User: What surface does this binder cover? The target is the bacterial UPF0102 protein D6731_10985: MDLGRYGEDAALAAARARGARLLARNWRTRRGELDLVLDEGGVVVFVEVKARRGRSHGTGLQAVTPKKQRRLLRAAHAFLSATARCPDATPCRFDVAEVDGDGAVRWVEGAFTG

The starting binder is a 93-residue minibinder: DNKKKIKFLKKALKVIRKEAKKRGLYTDELQDEIDQMEDNVKVALKMVKEGNPDADEQMLALFLELDVNPDLKKLLPKDLRKDIKKAIKESKQ

This is the structural model for those sequences.
């Protein structure tokens, strides 16, 4: 069992509890890789799944670096185009899901914006 | 029936790669694109083997890319393109 897959399973379960459905998982594009892509109420949500490790006080380093943000934005654009969606007309959001070893999920909505 | 969709997706990518080589269109960029699609098919296959119903959405995304990506689509024969459109239509029921 891949530990990264376990974290993604937990994040997906948490998203489903909120009414989201899966559009794609572990999706590779020419511009980068997307961990989870969801539909939540007509909004396409791109979720970066992170393991919570070595941080006993929860510093909140949920921030995706500017370089990673640019890669995720390009990958998101590629996904929308590849699945017959108009990137300019499709509402979308970028979230971070932090998963600990017990499967507990901390969800950060709108962790960054384009 | 999901296994048949996976088999189709693998066949389509083989045809694209073969046709690209035949026409002299097999650039490093296109090779990377085909390899990425093959990786995405592997993810879908794993979902199918696990009985994961999310496999349906994963495969739909692959069929959509084959239908809308002009660099891949132009390398598919008409009968495969028709089958792709049929698969997309059936998936949206």
């Amino acid at each position: 069992m891949d530990l990264g897959r376990y974290g993604e399973d937990a994040a997906l379960a948490a998203a489903r509890a909120r009414g989201a459905r899966l559009l794609a998982r572990n999706w590779r594009t020419r511009r980068g890789e997307l961990d989870l892509v969801l539909d939540e109420g007509g909004v396409v949500v791109f979720v970066e799944v992170k393991a919570r490790r070595g941080r006993s006080h929860g510093t909140g380093l949920q921030a995706v670096t500017p370089k990673k943000q640019r890669r995720l934005l390009r990958a998101a654009h590629a996904f929308l185009s590849a699945t017959a969606r108009c990137p300019d007309a499709t509402p979308c959001r970028f979230d971070v899901a932090e998963v600990d070893g017990d499967g507990a999920v901390r969800w950060v909505e709108g962790a960054f914006t384009g | 029936d999901n296994k048949k969709k996976i088999k189709f997706l693998k066949k389509a990518l083989k045809v694209i790669r073969k046709e690209a080589k035949k026409r002299g269109l097999y650039t490093d960029e296109l090779q990377d694109e085909i390899d990425q699609m093959e990786d995405n098919v592997k993810v879908a296959l794993k979902m199918v083997k696990e009985g994961n119903p999310d496999a349906d959405e994963q495969m739909l995304a692959l069929f959509l890319e084959l239908d809308v990506n002009p660099d891949l689509k132009k390398l598919l024969p008409k009968d495969l393109r028709k089958d792709i459109k049929k698969a997309i239509k059936e998936s949206k029921q």

Model: It covers an arginine-rich face of the target: the strand residues from R21 to T29, including W27, then the loop at R30 and neighbouring helices bearing R5, R16, A82 and T83. The binder meets it with helices 2 and 3 and the loop between them. All structures and binding effects here are computed, not measured, and may be mistaken.

User: Each round makes substitutions in the parent, the best binder so far. What do you predict for L13V with N52D?

Model: Probably stronger engagement, so this becomes the parent. Binder position 13, in helix 1, has no steady target contact either way. In the loop, N52 has none either, while D52 just reaches target R16. An acid near that arginine may help, though neither substitution is tested alone.

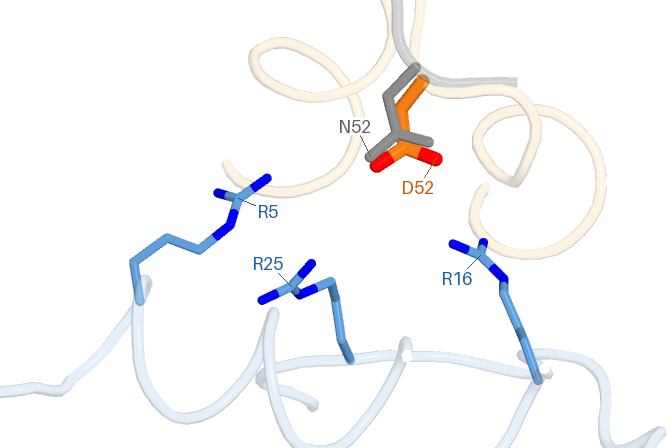
N52D near target R5, R16 and R25, with the old side chain gray, the new one orange and target residues blue. In every panel, a dashed line is a polar contact in that particular model; some don't hold up in repeat predictions, and the text doesn't count them.

User: True or false: K46A with L62M changes binding very little.

Model: False; predicted binding deteriorates sharply, and the parent stays. Binder K46, in helix 2, sits near the like charge of target R5, and L62, in helix 3, rests on target W27. The variant has no reliable pose, so its contacts cannot explain the loss.

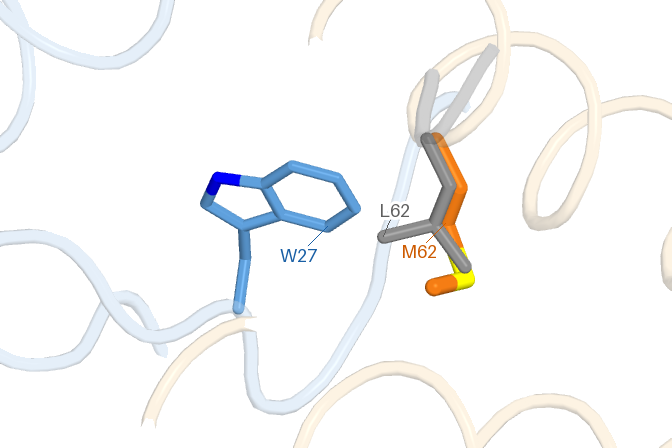
L62M beside target W27.

User: How does binding shift, if at all, with Q36T and D54W?

Model: It shifts far downward in the prediction, so both are dropped. In helix 2, T36 touches target R28 and T29 but lacks Q36's hydrogen bond to the R30 backbone. In the loop, W54 lies against target R16 and L22 without the aspartate's salt bridge to R16. Binder E57 also loses its bridge to target R21. Lost polar pairing is a plausible cause.

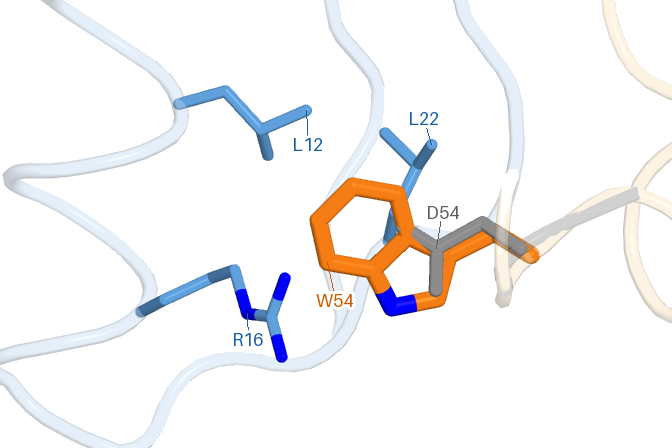
D54W with target L12, R16 and L22.

User: Rank K46S with M47Y against the parent.

Model: The parent is predicted to bind far more strongly and is kept. Binder M47 lies against target R25, and K46 is near R5, but the variant cannot be placed with confidence. Removing that like charge has again brought no gain, although the partner substitution could be responsible each time.

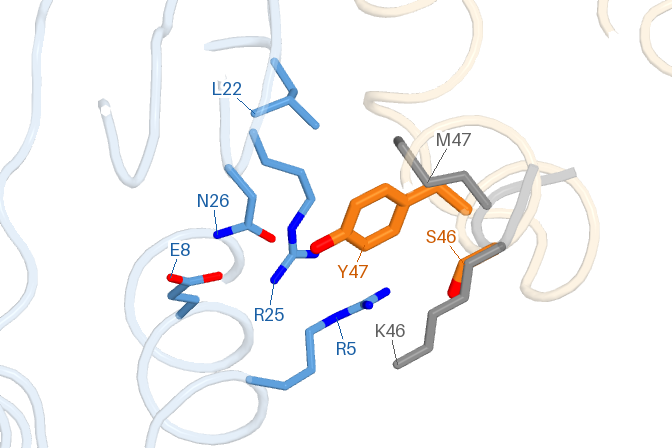
M47Y and K46S laid onto the parent's pose, near target R5, R25 and N26.

User: Quick check on Q36Y with V43E: gain, loss or wash?

Model: A predicted gain, and both carry forward. Y36 gives up the backbone hydrogen bond but spreads across target R28, T29 and R30. Also in helix 2, V43 merely touches target N26, whereas E43 hydrogen-bonds to it and forms salt bridges with R5 and R25. Binder Q58 gains contact with target W27 too. A broad ring and an acid both plausibly suit these arginines.

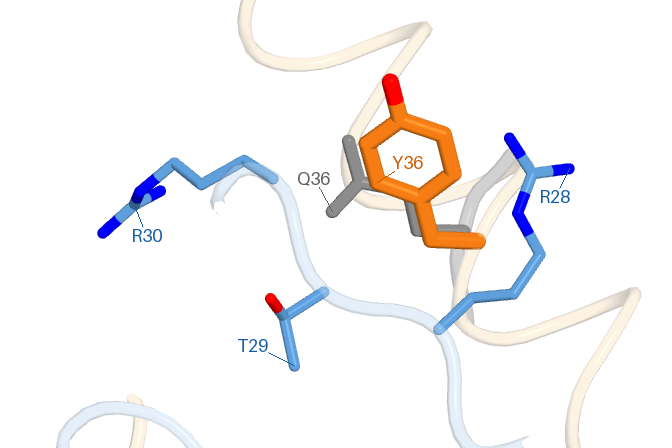
Q36Y with target R28, T29 and R30.

User: How would Y36T with E57W change engagement?

Model: It is expected to weaken it greatly, so the parent stands. The short T36 loses target R30. In helix 3, W57 leans on target R21 but gives up the salt bridge there and the contact with L23. Binder Q58 also leaves target W27. Either substitution could be costly.

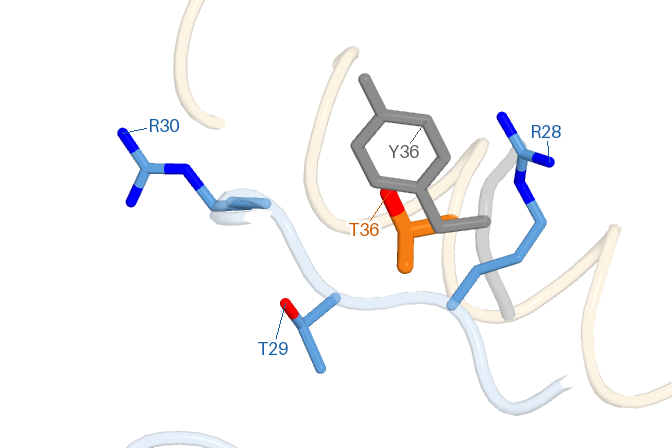
Y36T with target R28, T29 and R30.

User: Predict the consequence of D52Y with E57F.

Model: Probably much weaker engagement, and neither is kept. In the parent, D52 now forms a salt bridge with target R16. Y52 instead hydrogen-bonds to target D9 and R25 and touches L12. F57 contacts target R21 and L23 without a salt bridge, and binder M47 leaves target R25. The new contacts apparently fail to repay those lost.

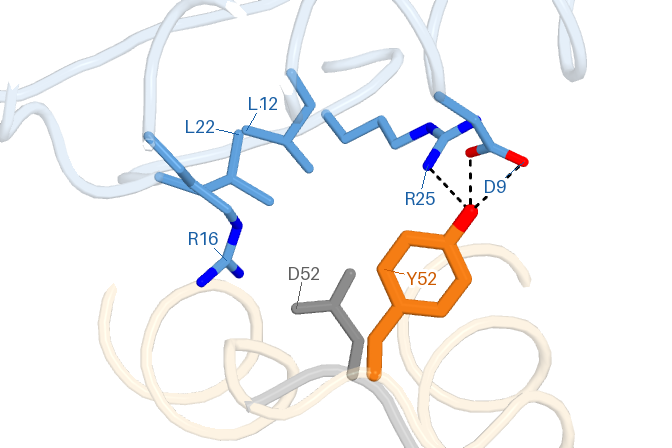
D52Y among target D9, L12, R16, L22 and R25.

User: True or false: E29D with L64Q makes little difference.

Model: False; modelled binding improves, giving a new parent. In helix 2, D29 grazes target R30, which E29 does not steadily reach. In helix 3, Q64 rests on target T83 just as leucine does, while binder M47 loses target R25. These contacts do not clearly explain the gain.

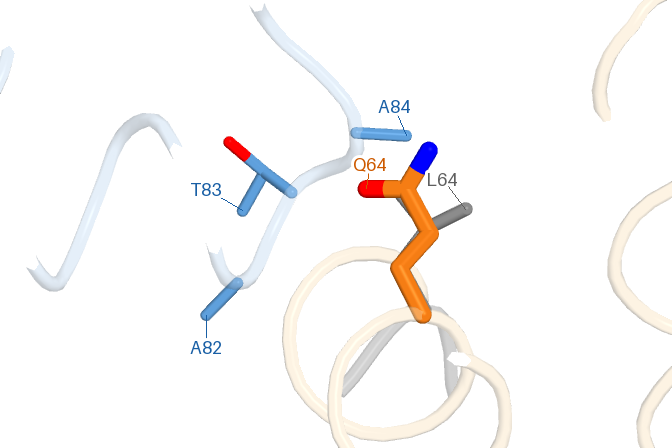
L64Q beside target A82, T83 and A84.

User: Which way does binding move with E50I and Q64E?

Model: Steeply downward, by prediction, so the parent remains. In helix 2, I50 loses the glutamate's salt bridge to target R5 and has no steady contact. E64 still touches target T83. Binder K46, P53 and D54 also lose interactions with target R5, R16 and the L22 backbone, respectively. The missing acid at 50 is the likelier cause, but it is not isolated.

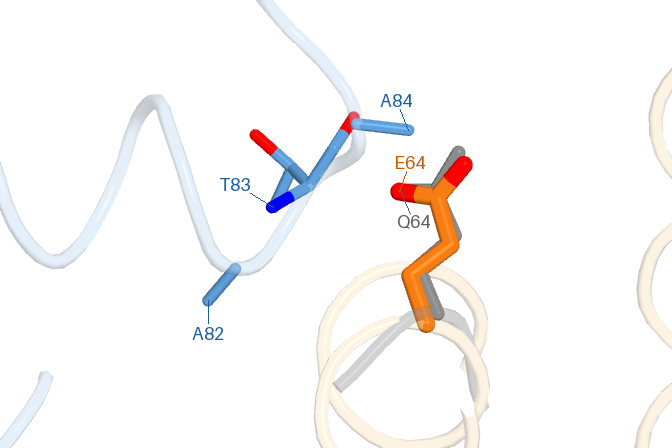
Q64E beside target A82, T83 and A84.

User: Which binds more strongly, E57N or the parent?

Model: The variant appears stronger in the model and becomes the parent. N57 trades the salt bridge with target R21 for a hydrogen bond to the L22 backbone, still touching L23. This lone substitution shows that the bridge is dispensable. A short amide seems to suit the strand's edge, offering a bond that neither aromatic tried here makes.

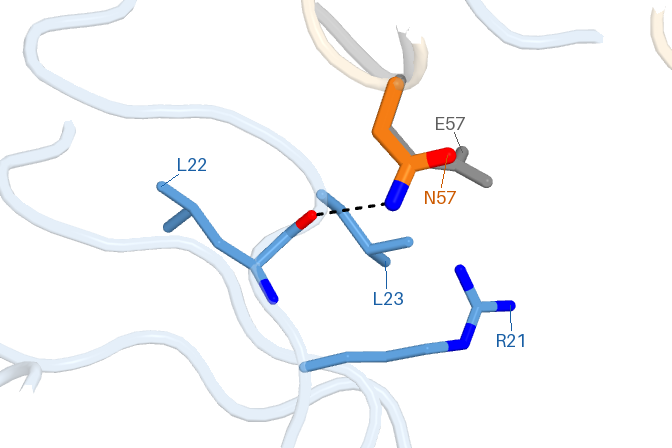
E57N with target R21, L22 and L23.

User: A61L: gain, loss or wash?

Model: A large predicted loss, so alanine stays. A61, in helix 3, sits against target W27. Leucine also reaches target A24, F79 and T83, but binder E65 loses its backbone hydrogen bond to target A82, and P53 leaves target R16. The extra bulk probably props the binder away from the surface.

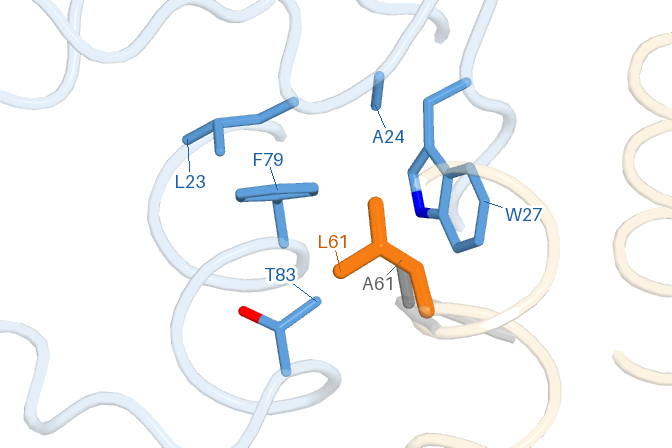
A61L among target L23, A24, W27, F79 and T83.

User: What would D52I with L62I do to engagement?

Model: They are predicted to weaken it and are discarded. I52 only brushes target R16 and R25, losing the R16 salt bridge, while I62 stays on target W27. As with tyrosine at 52, the lost charge may matter, though branching at 62 could contribute.

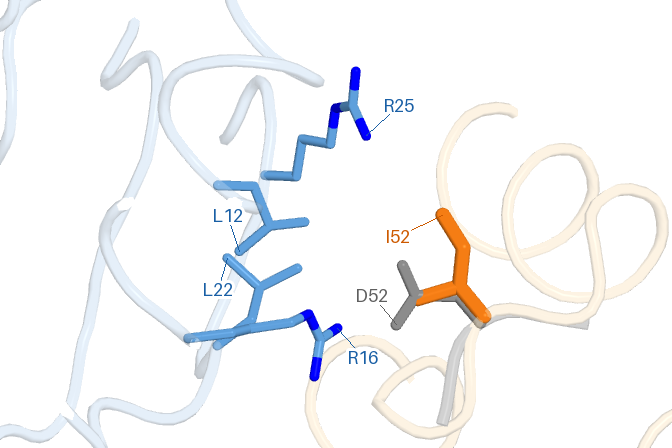
D52I near target L12, R16, L22 and R25.

User: What do you expect from E33D with M47Q?

Model: Probably no change in engagement, so the parent is retained. In helix 2, E33 hardly reaches target R30, whereas D33 forms a salt bridge with it, and binder D32 joins the contact. However, Q47 only skims target R5, L22 and R25, where M47 rests on R25 in this parent. Binder N40 and Q58 also lose packing against target R28 and W27, respectively. Gains and losses may cancel.

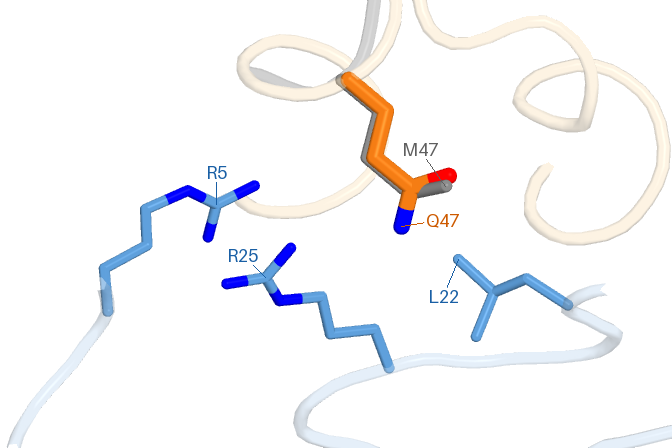
M47Q near target R5, L22 and R25.

User: True or false: N2Q with E33D changes binding very little.

Model: True, as predicted, and neither is adopted. Position 2, in helix 1, has no steady target contact in either form. D33 again bridges to target R30, with binder D32 alongside. That bridge seems to add little, perhaps because it is exposed to water.

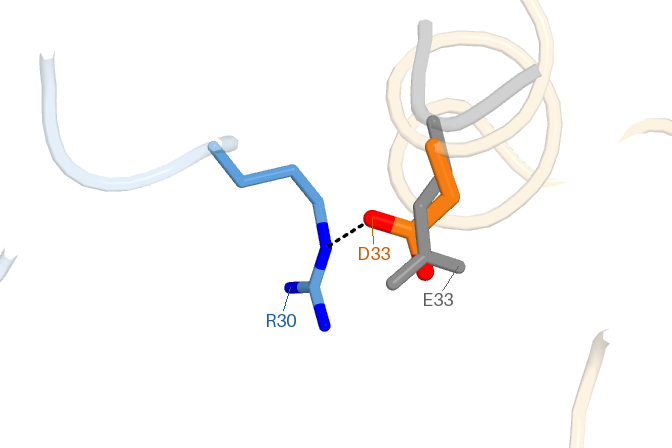
E33D beside target R30.

User: Does binding shift with E33D and N40Q?

Model: It shifts far downward in the model, and the parent holds. Binder N40, in helix 2, lies against target W27 and R28 and hydrogen-bonds to the R28 backbone. The variant has no dependable pose. Since E33D is tolerated in other pairings, suspicion falls on glutamine, which may be too long for that bond.

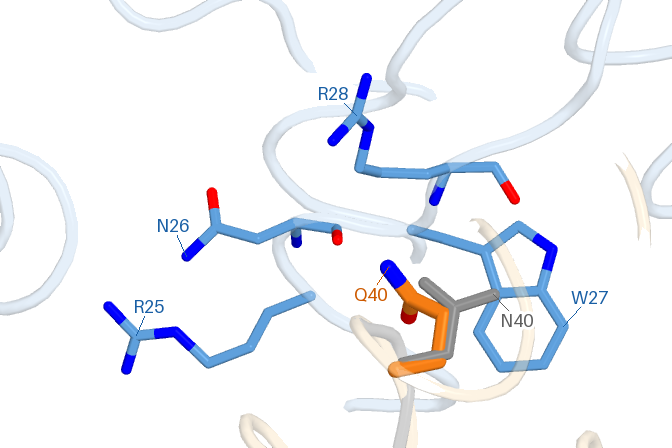
N40Q laid onto the parent's pose, near target R25, N26, W27 and R28.

User: Rank Y36H with N40D against the parent.

Model: The parent is expected to bind much more strongly and stays. Again no convincing pose emerges. Histidine offers less surface to target R28 through R30, and aspartate lacks the amide group that can donate a hydrogen bond to the R28 backbone. Either might matter.

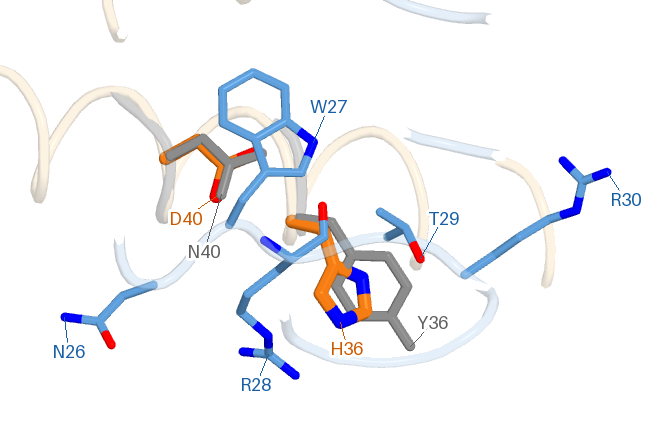
Y36H and N40D laid onto the parent's pose, along target N26 to R30.

User: Gain, loss or wash for L30I with M47Q?

Model: A predicted wash, leaving the parent in place. Binder position 30, in helix 2, has no steady target contact before or after. Q47 again trades packing on target R25 for glancing contacts, and binder Q58 leaves target W27. Methionine at 47 looks replaceable by glutamine.

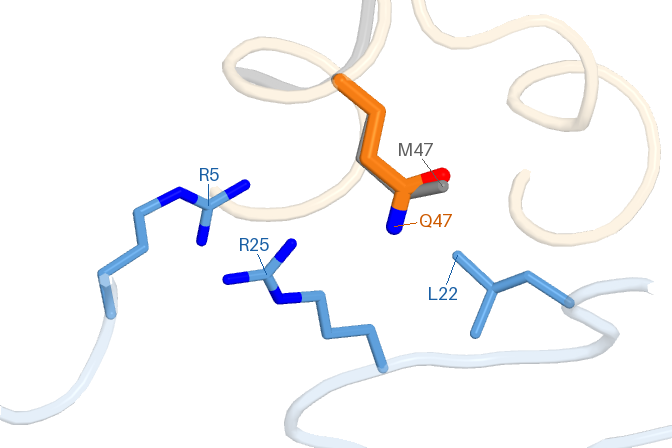
M47Q with target R5, L22 and R25.

User: How would E43D with K46M affect engagement?

Model: They weaken predicted engagement greatly and are not kept. D43 scarcely reaches target R25 and N26, losing the salt bridges and hydrogen bond of E43. M46 loses contact with target R5. Binder E65 gains target W27, but D39 and N40 lose packing on target R28, and P53 on R16. Aspartate seems too short, though losing K46 may also hurt.

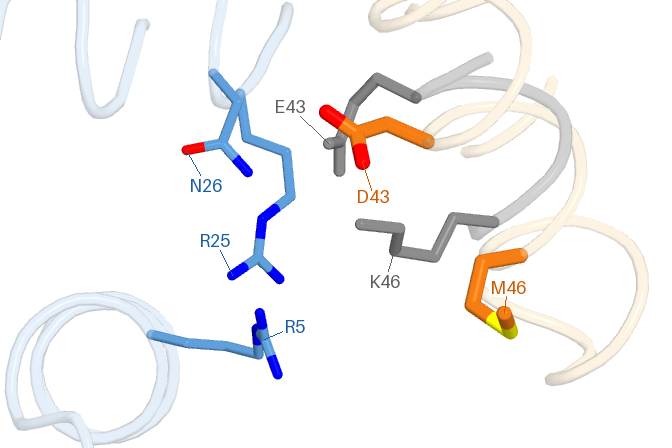
E43D and K46M near target R5, R25 and N26.

User: Predict the effect of Y36L with E43A.

Model: Probably weaker engagement, so the parent is unchanged. L36 still covers target R28 through R30, but A43 makes only faint contact with target R25 and N26, and binder Q58 leaves target W27. Losing the glutamate's polar network is the likelier cause.

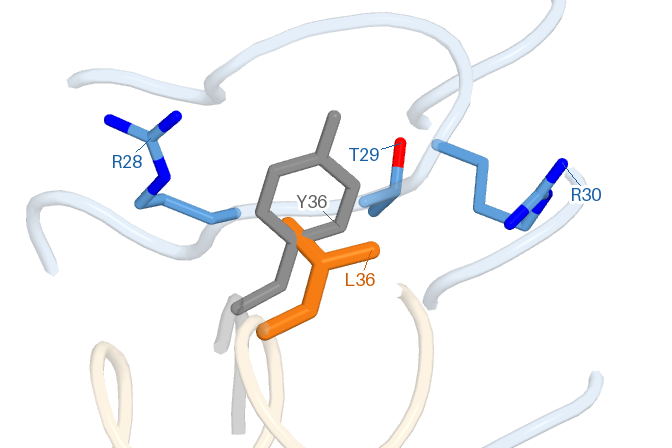
Y36L with target R28, T29 and R30.

User: Which design is best overall?

Model: The parent carrying L13V, E29D, Q36Y, V43E, N52D, E57N and L64Q. It has a confidently modelled interface and is predicted to bind far better than the start: DNKKKIKFLKKAVKVIRKEAKKRGLYTDDLQDEIDYMEDNVKEALKMVKEGDPDADNQMLALFQELDVNPDLKKLLPKDLRKDIKKAIKESKQ

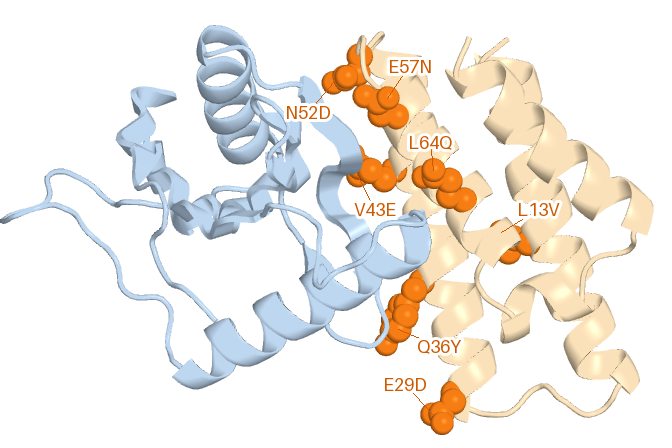
The final complex, with the target pale blue, the binder pale orange and side chains that differ from the start as orange spheres.

User: What does this target want from a binder?

Model: The predictions favor well-placed acids facing its arginines: binder E43 toward target R5 and R25, E50 toward R5, and D52 and D54 toward R16. Binder D39 pairs with target R28 but is never varied. Along the target's strand they favor short amides that bond to backbone, binder N40 and N57, and a broad side chain such as Y36 over target R28 through R30. Against target W27 they favor a small binder A61 beside L62, with Q64 accepted at target T83.

They argue against bulk at binder 61, aromatics at 52, 54 or 57, threonine at 36, shortening E43, and replacing N40 or K46, despite the latter's like charge. Only the effects at 57 and 61 are seen with single substitutions, so the rest are inferences from pairs. Extra contacts alone are no guarantee of better predicted binding.